# Reading a minibinder's interface with a hemerythrin-like protein

A phenylalanine on one of the target's helices offers a broad, nonpolar ring to an incoming binder, with a methionine and several acidic residues nearby. The target is a hemerythrin-like domain-containing protein from the Patescibacteria group, and the binder is a helical minibinder of 71 residues.

Target sequence: MADLIFWSEKYNLGVEVIDTQHKKMIEIINVLYRSLQASPDKEVLRSTIQELIRYADMHFATEEKYFNEFEYAGREEHIREHEAYREKISKFSKAYYEDEVMLPFEMMDFLGEWWVRHILGEDREYVDCFHQNGLR

Starting binder: SELEILLAEFKAQYVEDMSNLREAQAAVNSDDDSPEMKARVKELKAIKEISKENFKYIYRQVLAERAKAAQ

The ring belongs to target F105, and binder K11, Y14 and V15 on helix 1 and F55 on helix 2 start out against it. Every structure and binding verdict here comes from computation, not measurement. Each design is built on and compared with the baseline, the best design so far. Substitutions always refer to the binder.

## Helix 1 along the target's F105 helix

Does K11Y give the target a stronger partner than the baseline?

Result: No, a weaker one is predicted. Binder K11 lies against target F105, whereas the tyrosine design cannot be placed reliably. A rigid ring may not fit where a slender, flexible lysine does.

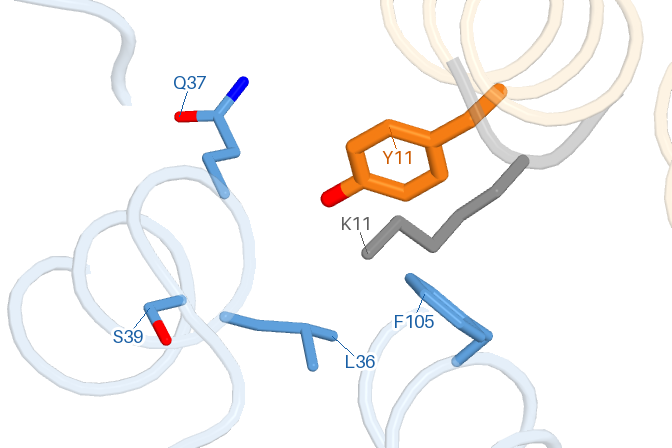
K11Y is shown with the old side chain gray, the new one orange, and target L36, Q37, S39 and F105 blue. Only one of the repeated predictions is pictured each time, with dashes for its possible hydrogen bonds; the text counts only contacts that most of the models share.

What does M18R do to affinity for the target?

Result: It reduces predicted affinity. Binder M18 rests on target M108 and D109, and with arginine no dependable binding arrangement emerges. Despite the nearby acid, the spot probably suits an uncharged, hydrophobic side chain.

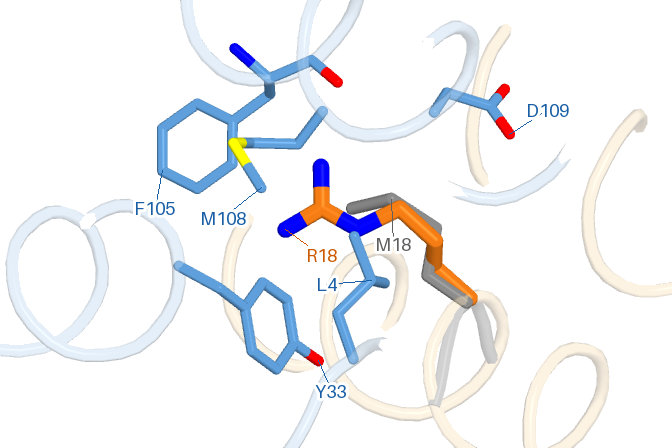
M18R is overlaid on the baseline pose near target F105, M108 and D109.

Would R22K make the binder hold the target any differently?

Result: Yes, more weakly in the prediction. Binder R22 spans target L4, G112 and E113, while the lysine design's placement is uncertain. Both residues are positive, so arginine's reach or flat guanidinium group may be what matters.

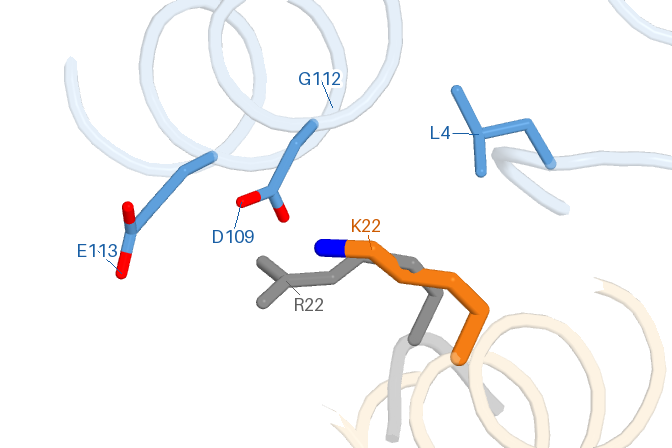
R22K appears with target L4, D109, G112 and E113.

## Helix 2 opposite target M102 and E106

Is the binder a stronger partner with K56S?

Result: No, it is predicted to be equivalent. Serine keeps the contact with target M102 but gives up the salt bridge to target E106. Elsewhere, binder K11 and S19 gain hydrogen bonds and Y14 loses one, so the bridge may be either dispensable or compensated. The baseline stays.

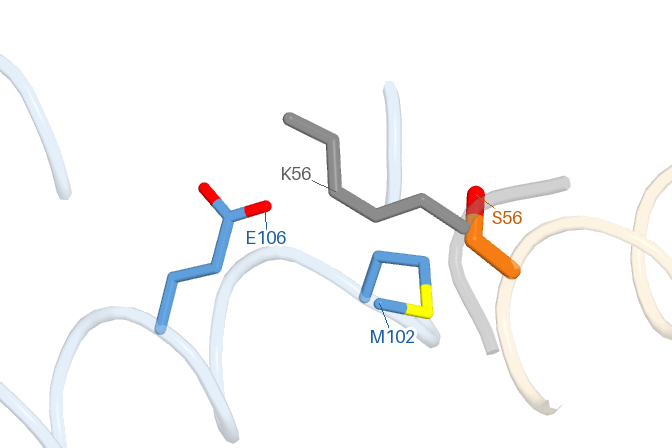
K56S is drawn beside target M102 and E106.

## The target's Y33 patch and the periphery

How does V15K affect affinity?

Result: Computed affinity falls. Binder V15 nestles against target Y33, Q37 and F105, and its backbone hydrogen-bonds to Y33. The lysine design finds no convincing fit, plausibly because charge is costly in these aromatic surroundings.

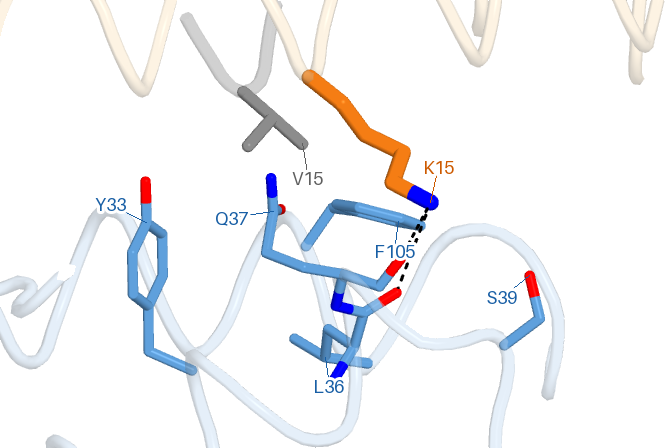
V15K is shown among target Y33, L36, Q37, S39 and F105.

Would D31E change how strongly the binder binds?

Result: No, predicted binding is essentially unchanged. Either acid at this helix 1 position only grazes target K10, so the extra length appears to add nothing. Binder S30 loses its hydrogen bond to target S8, and the substitution is not kept.

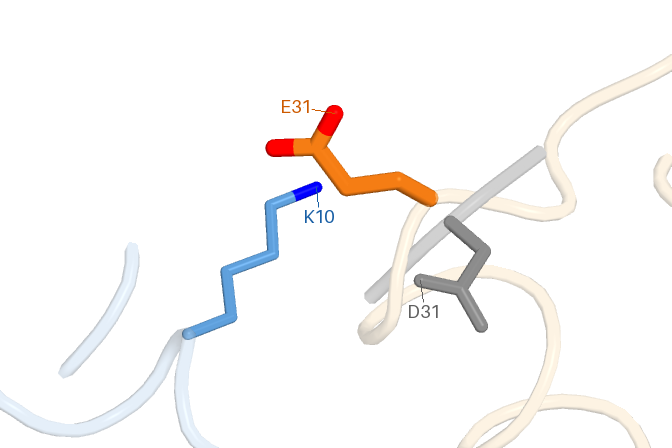
D31E appears near target K10.

Does V15P make a stronger partner for the target?

Result: No, the modelled partner is weaker. No trustworthy pose shows what becomes of valine's contacts with target Y33, Q37 and F105. Proline tends to kink helices and may distort helix 1 here.

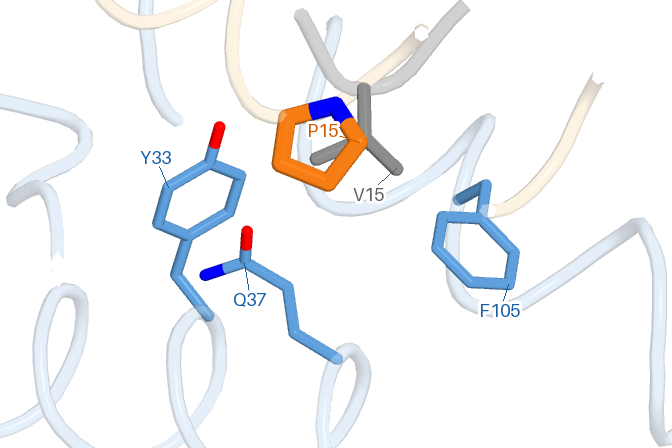
V15P is overlaid on the baseline pose beside target Y33, Q37 and F105.

What happens to affinity with V15I?

Result: Predicted affinity stays about level. Isoleucine still touches target Q37 and F105 but loses valine's contacts with Y33, while binder K11 gains a hydrogen bond to target S39. A similar hydrophobic residue seems tolerated, and the baseline retains valine.

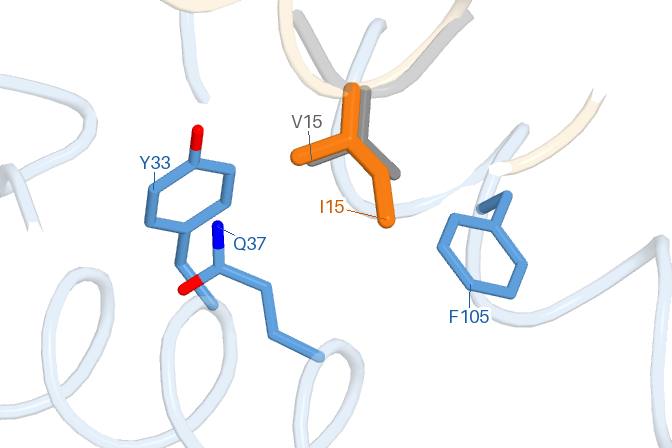
V15I is drawn with target Y33, Q37 and F105.

Would binding be any different with A64K?

Result: No, essentially the same binding is expected. Neither residue at this helix 2 position makes lasting contact with the target, which probably explains the indifference. Alanine stays.

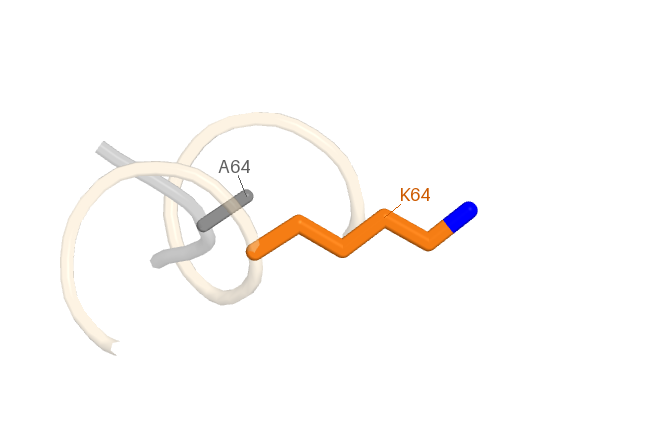
A64K is shown with no target residue close enough to draw.

## Helix 1 between the target's helices and loops

Does Y14K/A26M give the target a stronger partner?

Result: No, a weaker one is predicted. In the baseline, binder Y14 covers target M102 and F105 and hydrogen-bonds to D109, while binder A26 touches target F6. The new design has no reliable placement. Losing the aromatic ring is a plausible cause, but neither substitution is tested alone.

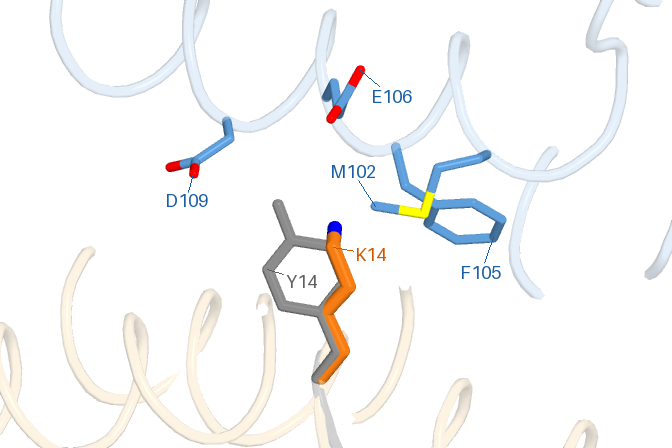
Y14K is overlaid on the baseline pose near target M102, F105, E106 and D109.

What does S19T do to affinity?

Result: It raises predicted affinity, and this design becomes the baseline. Serine only brushes target A2, D3 and Y33, whereas threonine sits against A2 and hydrogen-bonds to Y33. Its extra methyl group may add packing while steadying the hydroxyl. Binder K11 and R22 also gain hydrogen bonds, to target S39 and the G112 backbone respectively, although binder Y14 loses its bond to target D109.

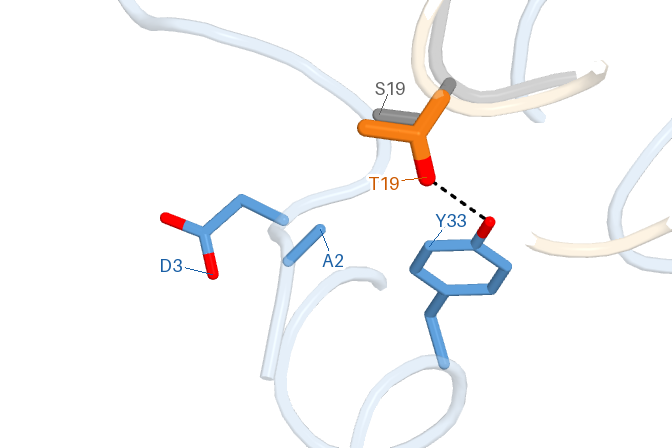
S19T appears with target A2, D3 and Y33.

Would K11N alter binding relative to this baseline?

Result: Yes, modelled binding is weaker. Binder K11 now hydrogen-bonds to target S39 and the L36 backbone while lying along F105. The asparagine design cannot be positioned with confidence, and its side chain is probably too short to do both jobs.

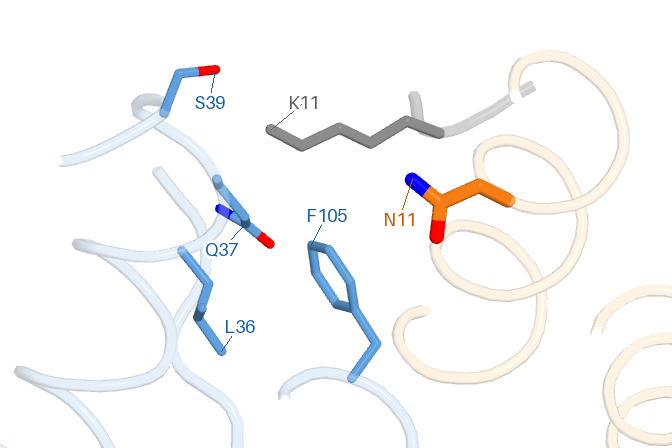
K11N is drawn with target L36, Q37, S39 and F105.

Is the binder a stronger partner with K11H/L21H?

Result: No, it is predicted to be far weaker. Binder K11 links target L36, S39 and F105, whereas binder L21 has no consistent target contact. That casts suspicion on K11H, but the new pose is uncertain and L21H could also contribute.

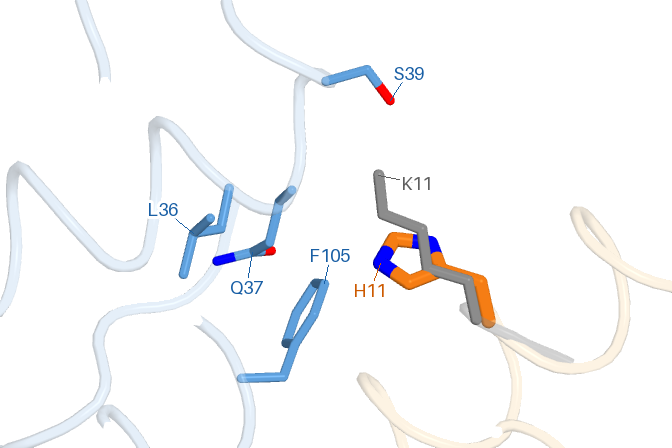
K11H is overlaid on the baseline pose by target L36, Q37, S39 and F105.

How does K11Y affect affinity with binder T19 in place?

Result: It greatly reduces computed affinity, and again no reliable pose emerges. Tyrosine presumably cannot mimic lysine's hydrocarbon stem against target F105 and its amino tip reaching L36 and S39, a reading that also fits asparagine and histidine.

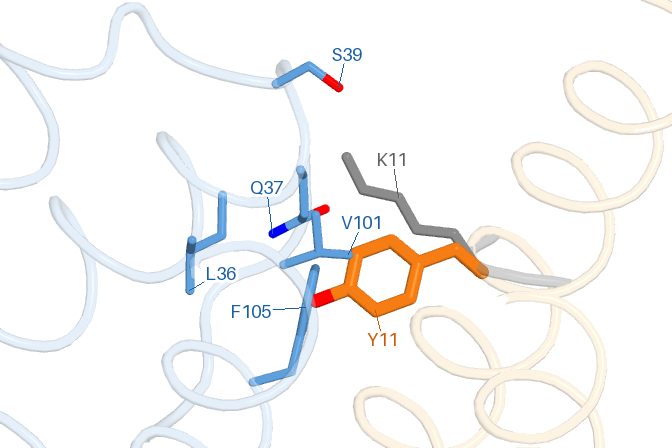
K11Y is overlaid on the baseline pose near target L36, S39, V101 and F105.

## Target F6 and the binder's outer positions

Would F10A/E23Y make the binder bind any differently?

Result: Yes, more strongly in the prediction, and both substitutions join the baseline. Binder position 10 has no stable target contact before or after, and position 23 touches target F6 as either residue. Tyrosine may suit that ring better than glutamate does, but neither substitution is isolated. The contacts do not explain the gain, since the only other change is a lost salt bridge from binder K52 to target D109.

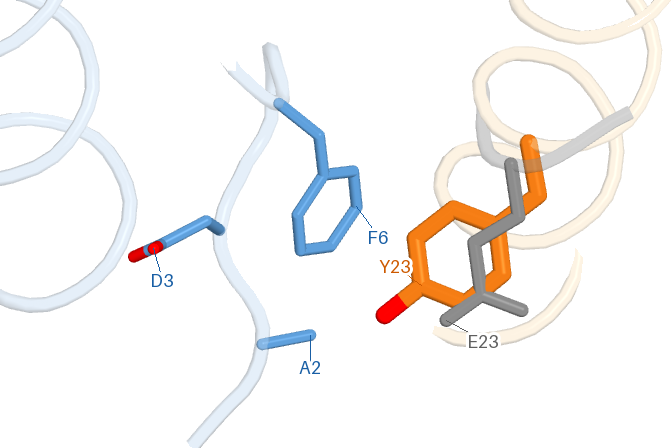
E23Y is shown beside target A2, D3 and F6.

Does K42A give the target a stronger partner?

Result: No, an equivalent one is expected. This helix 2 position makes no persistent target contact as lysine or alanine, so its charge seems to matter little. The substitution is not carried forward.

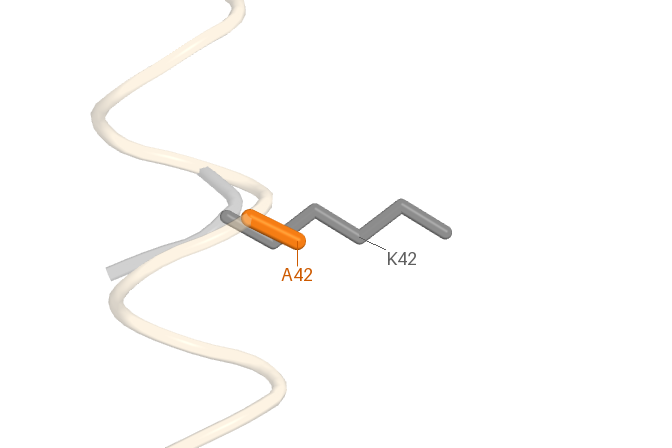
K42A appears with no target residue near enough to draw.

## The packing around target Y33 and F105

What does M18R/F55L do to affinity?

Result: Predicted affinity drops sharply. In the baseline, binder M18 meets target L4, Y33, M108 and D109, and binder F55 covers target V101, M102 and F105. The new design's placement is unresolved. M18R alone is unfavorable in the starting binder, so it likely contributes, while the share of F55L is unknown.

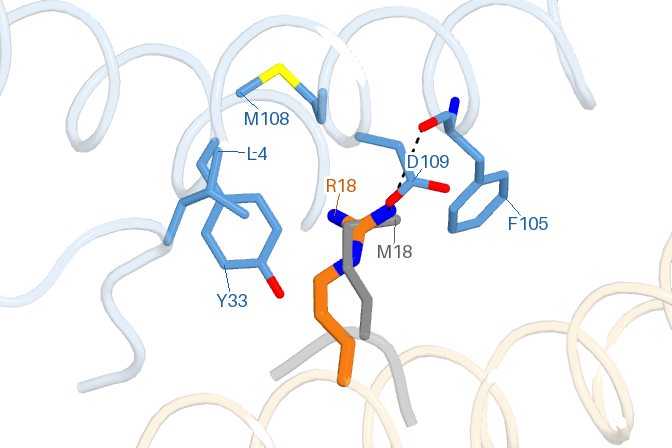
M18R is drawn among target L4, Y33, F105, M108 and D109.

Would V15K change binding on the present baseline?

Result: Yes, modelled binding is far weaker. Lysine still touches target F105 but loses valine's Q37 contact and backbone hydrogen bond to Y33. Binder K11 also loses its bonds to target L36 and S39, and gains elsewhere, including a salt bridge from binder K52 to target D109, apparently do not compensate. A second positive charge so near binder K11 may unsettle this patch.

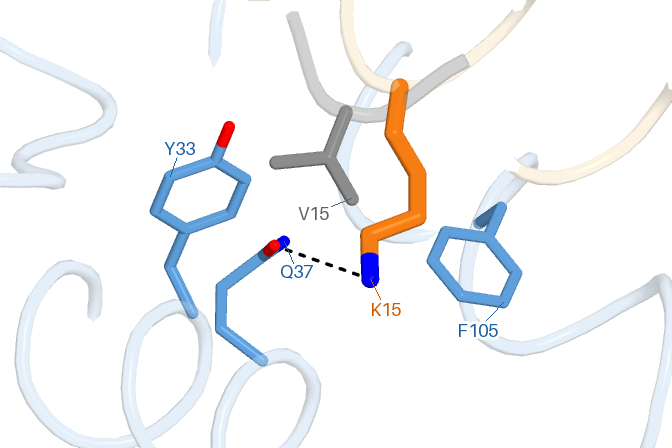
V15K appears with target Y33, Q37 and F105.

Does V15L give the target a stronger partner?

Result: Yes, a far stronger one is predicted, and it becomes the baseline. Leucine keeps the backbone hydrogen bond to target Y33 and the contacts with Q37 and F105, and adds packing against Y33. Binder K11, T19 and Q25 gain hydrogen bonds to the target backbone at Q37, D3 and E113 respectively, while binder M18 and T19 lose some packing. Leucine branches farther from the backbone than valine or isoleucine and favors helices, which may improve the fit, though isoleucine is tested only in the starting binder.

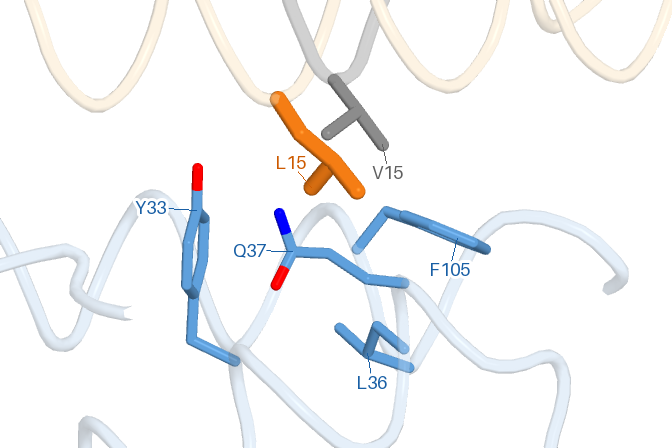
V15L is shown among target Y33, L36, Q37 and F105.

## The whole interface

The best design overall carries F10A/V15L/S19T/E23Y and is predicted to bind far more strongly than the starting binder, with a confidently modelled interface.

Final binder: SELEILLAEAKAQYLEDMTNLRYAQAAVNSDDDSPEMKARVKELKAIKEISKENFKYIYRQVLAERAKAAQ

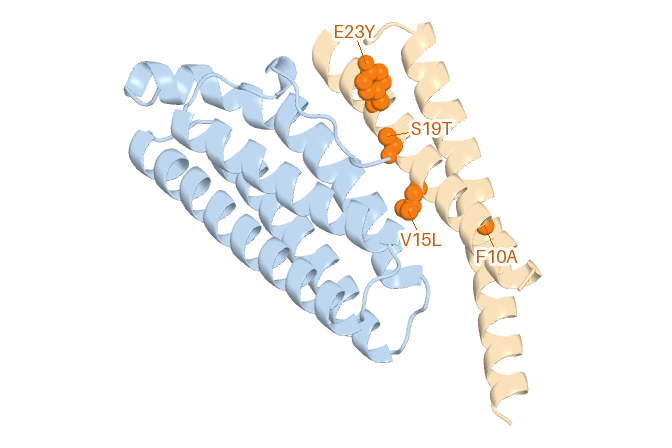
The final complex shows the target in pale blue and the binder in pale orange, with the F10A/V15L/S19T/E23Y side chains as orange spheres.

The predictions favor a largely nonpolar cover for target F105 and its neighbors, supplied by binder Y14, L15, M18 and F55, with leucine the best residue tried at position 15. Around this core they favor polar side chains of particular shapes: lysine at 11 to reach target S39 and the nearby backbone, threonine at 19 to hydrogen-bond to target Y33, and arginine at 22 to lie across target G112 and E113 and pair with D109. Binder Y23 is supported only together with A10, and the substitutions tried at binder positions 31, 42, 56 and 64 make little predicted difference.

The predictions argue against putting positive charge at binder position 15 or 18, placing proline at 15, exchanging K11 for a short or aromatic residue, and treating lysine as a stand-in for R22.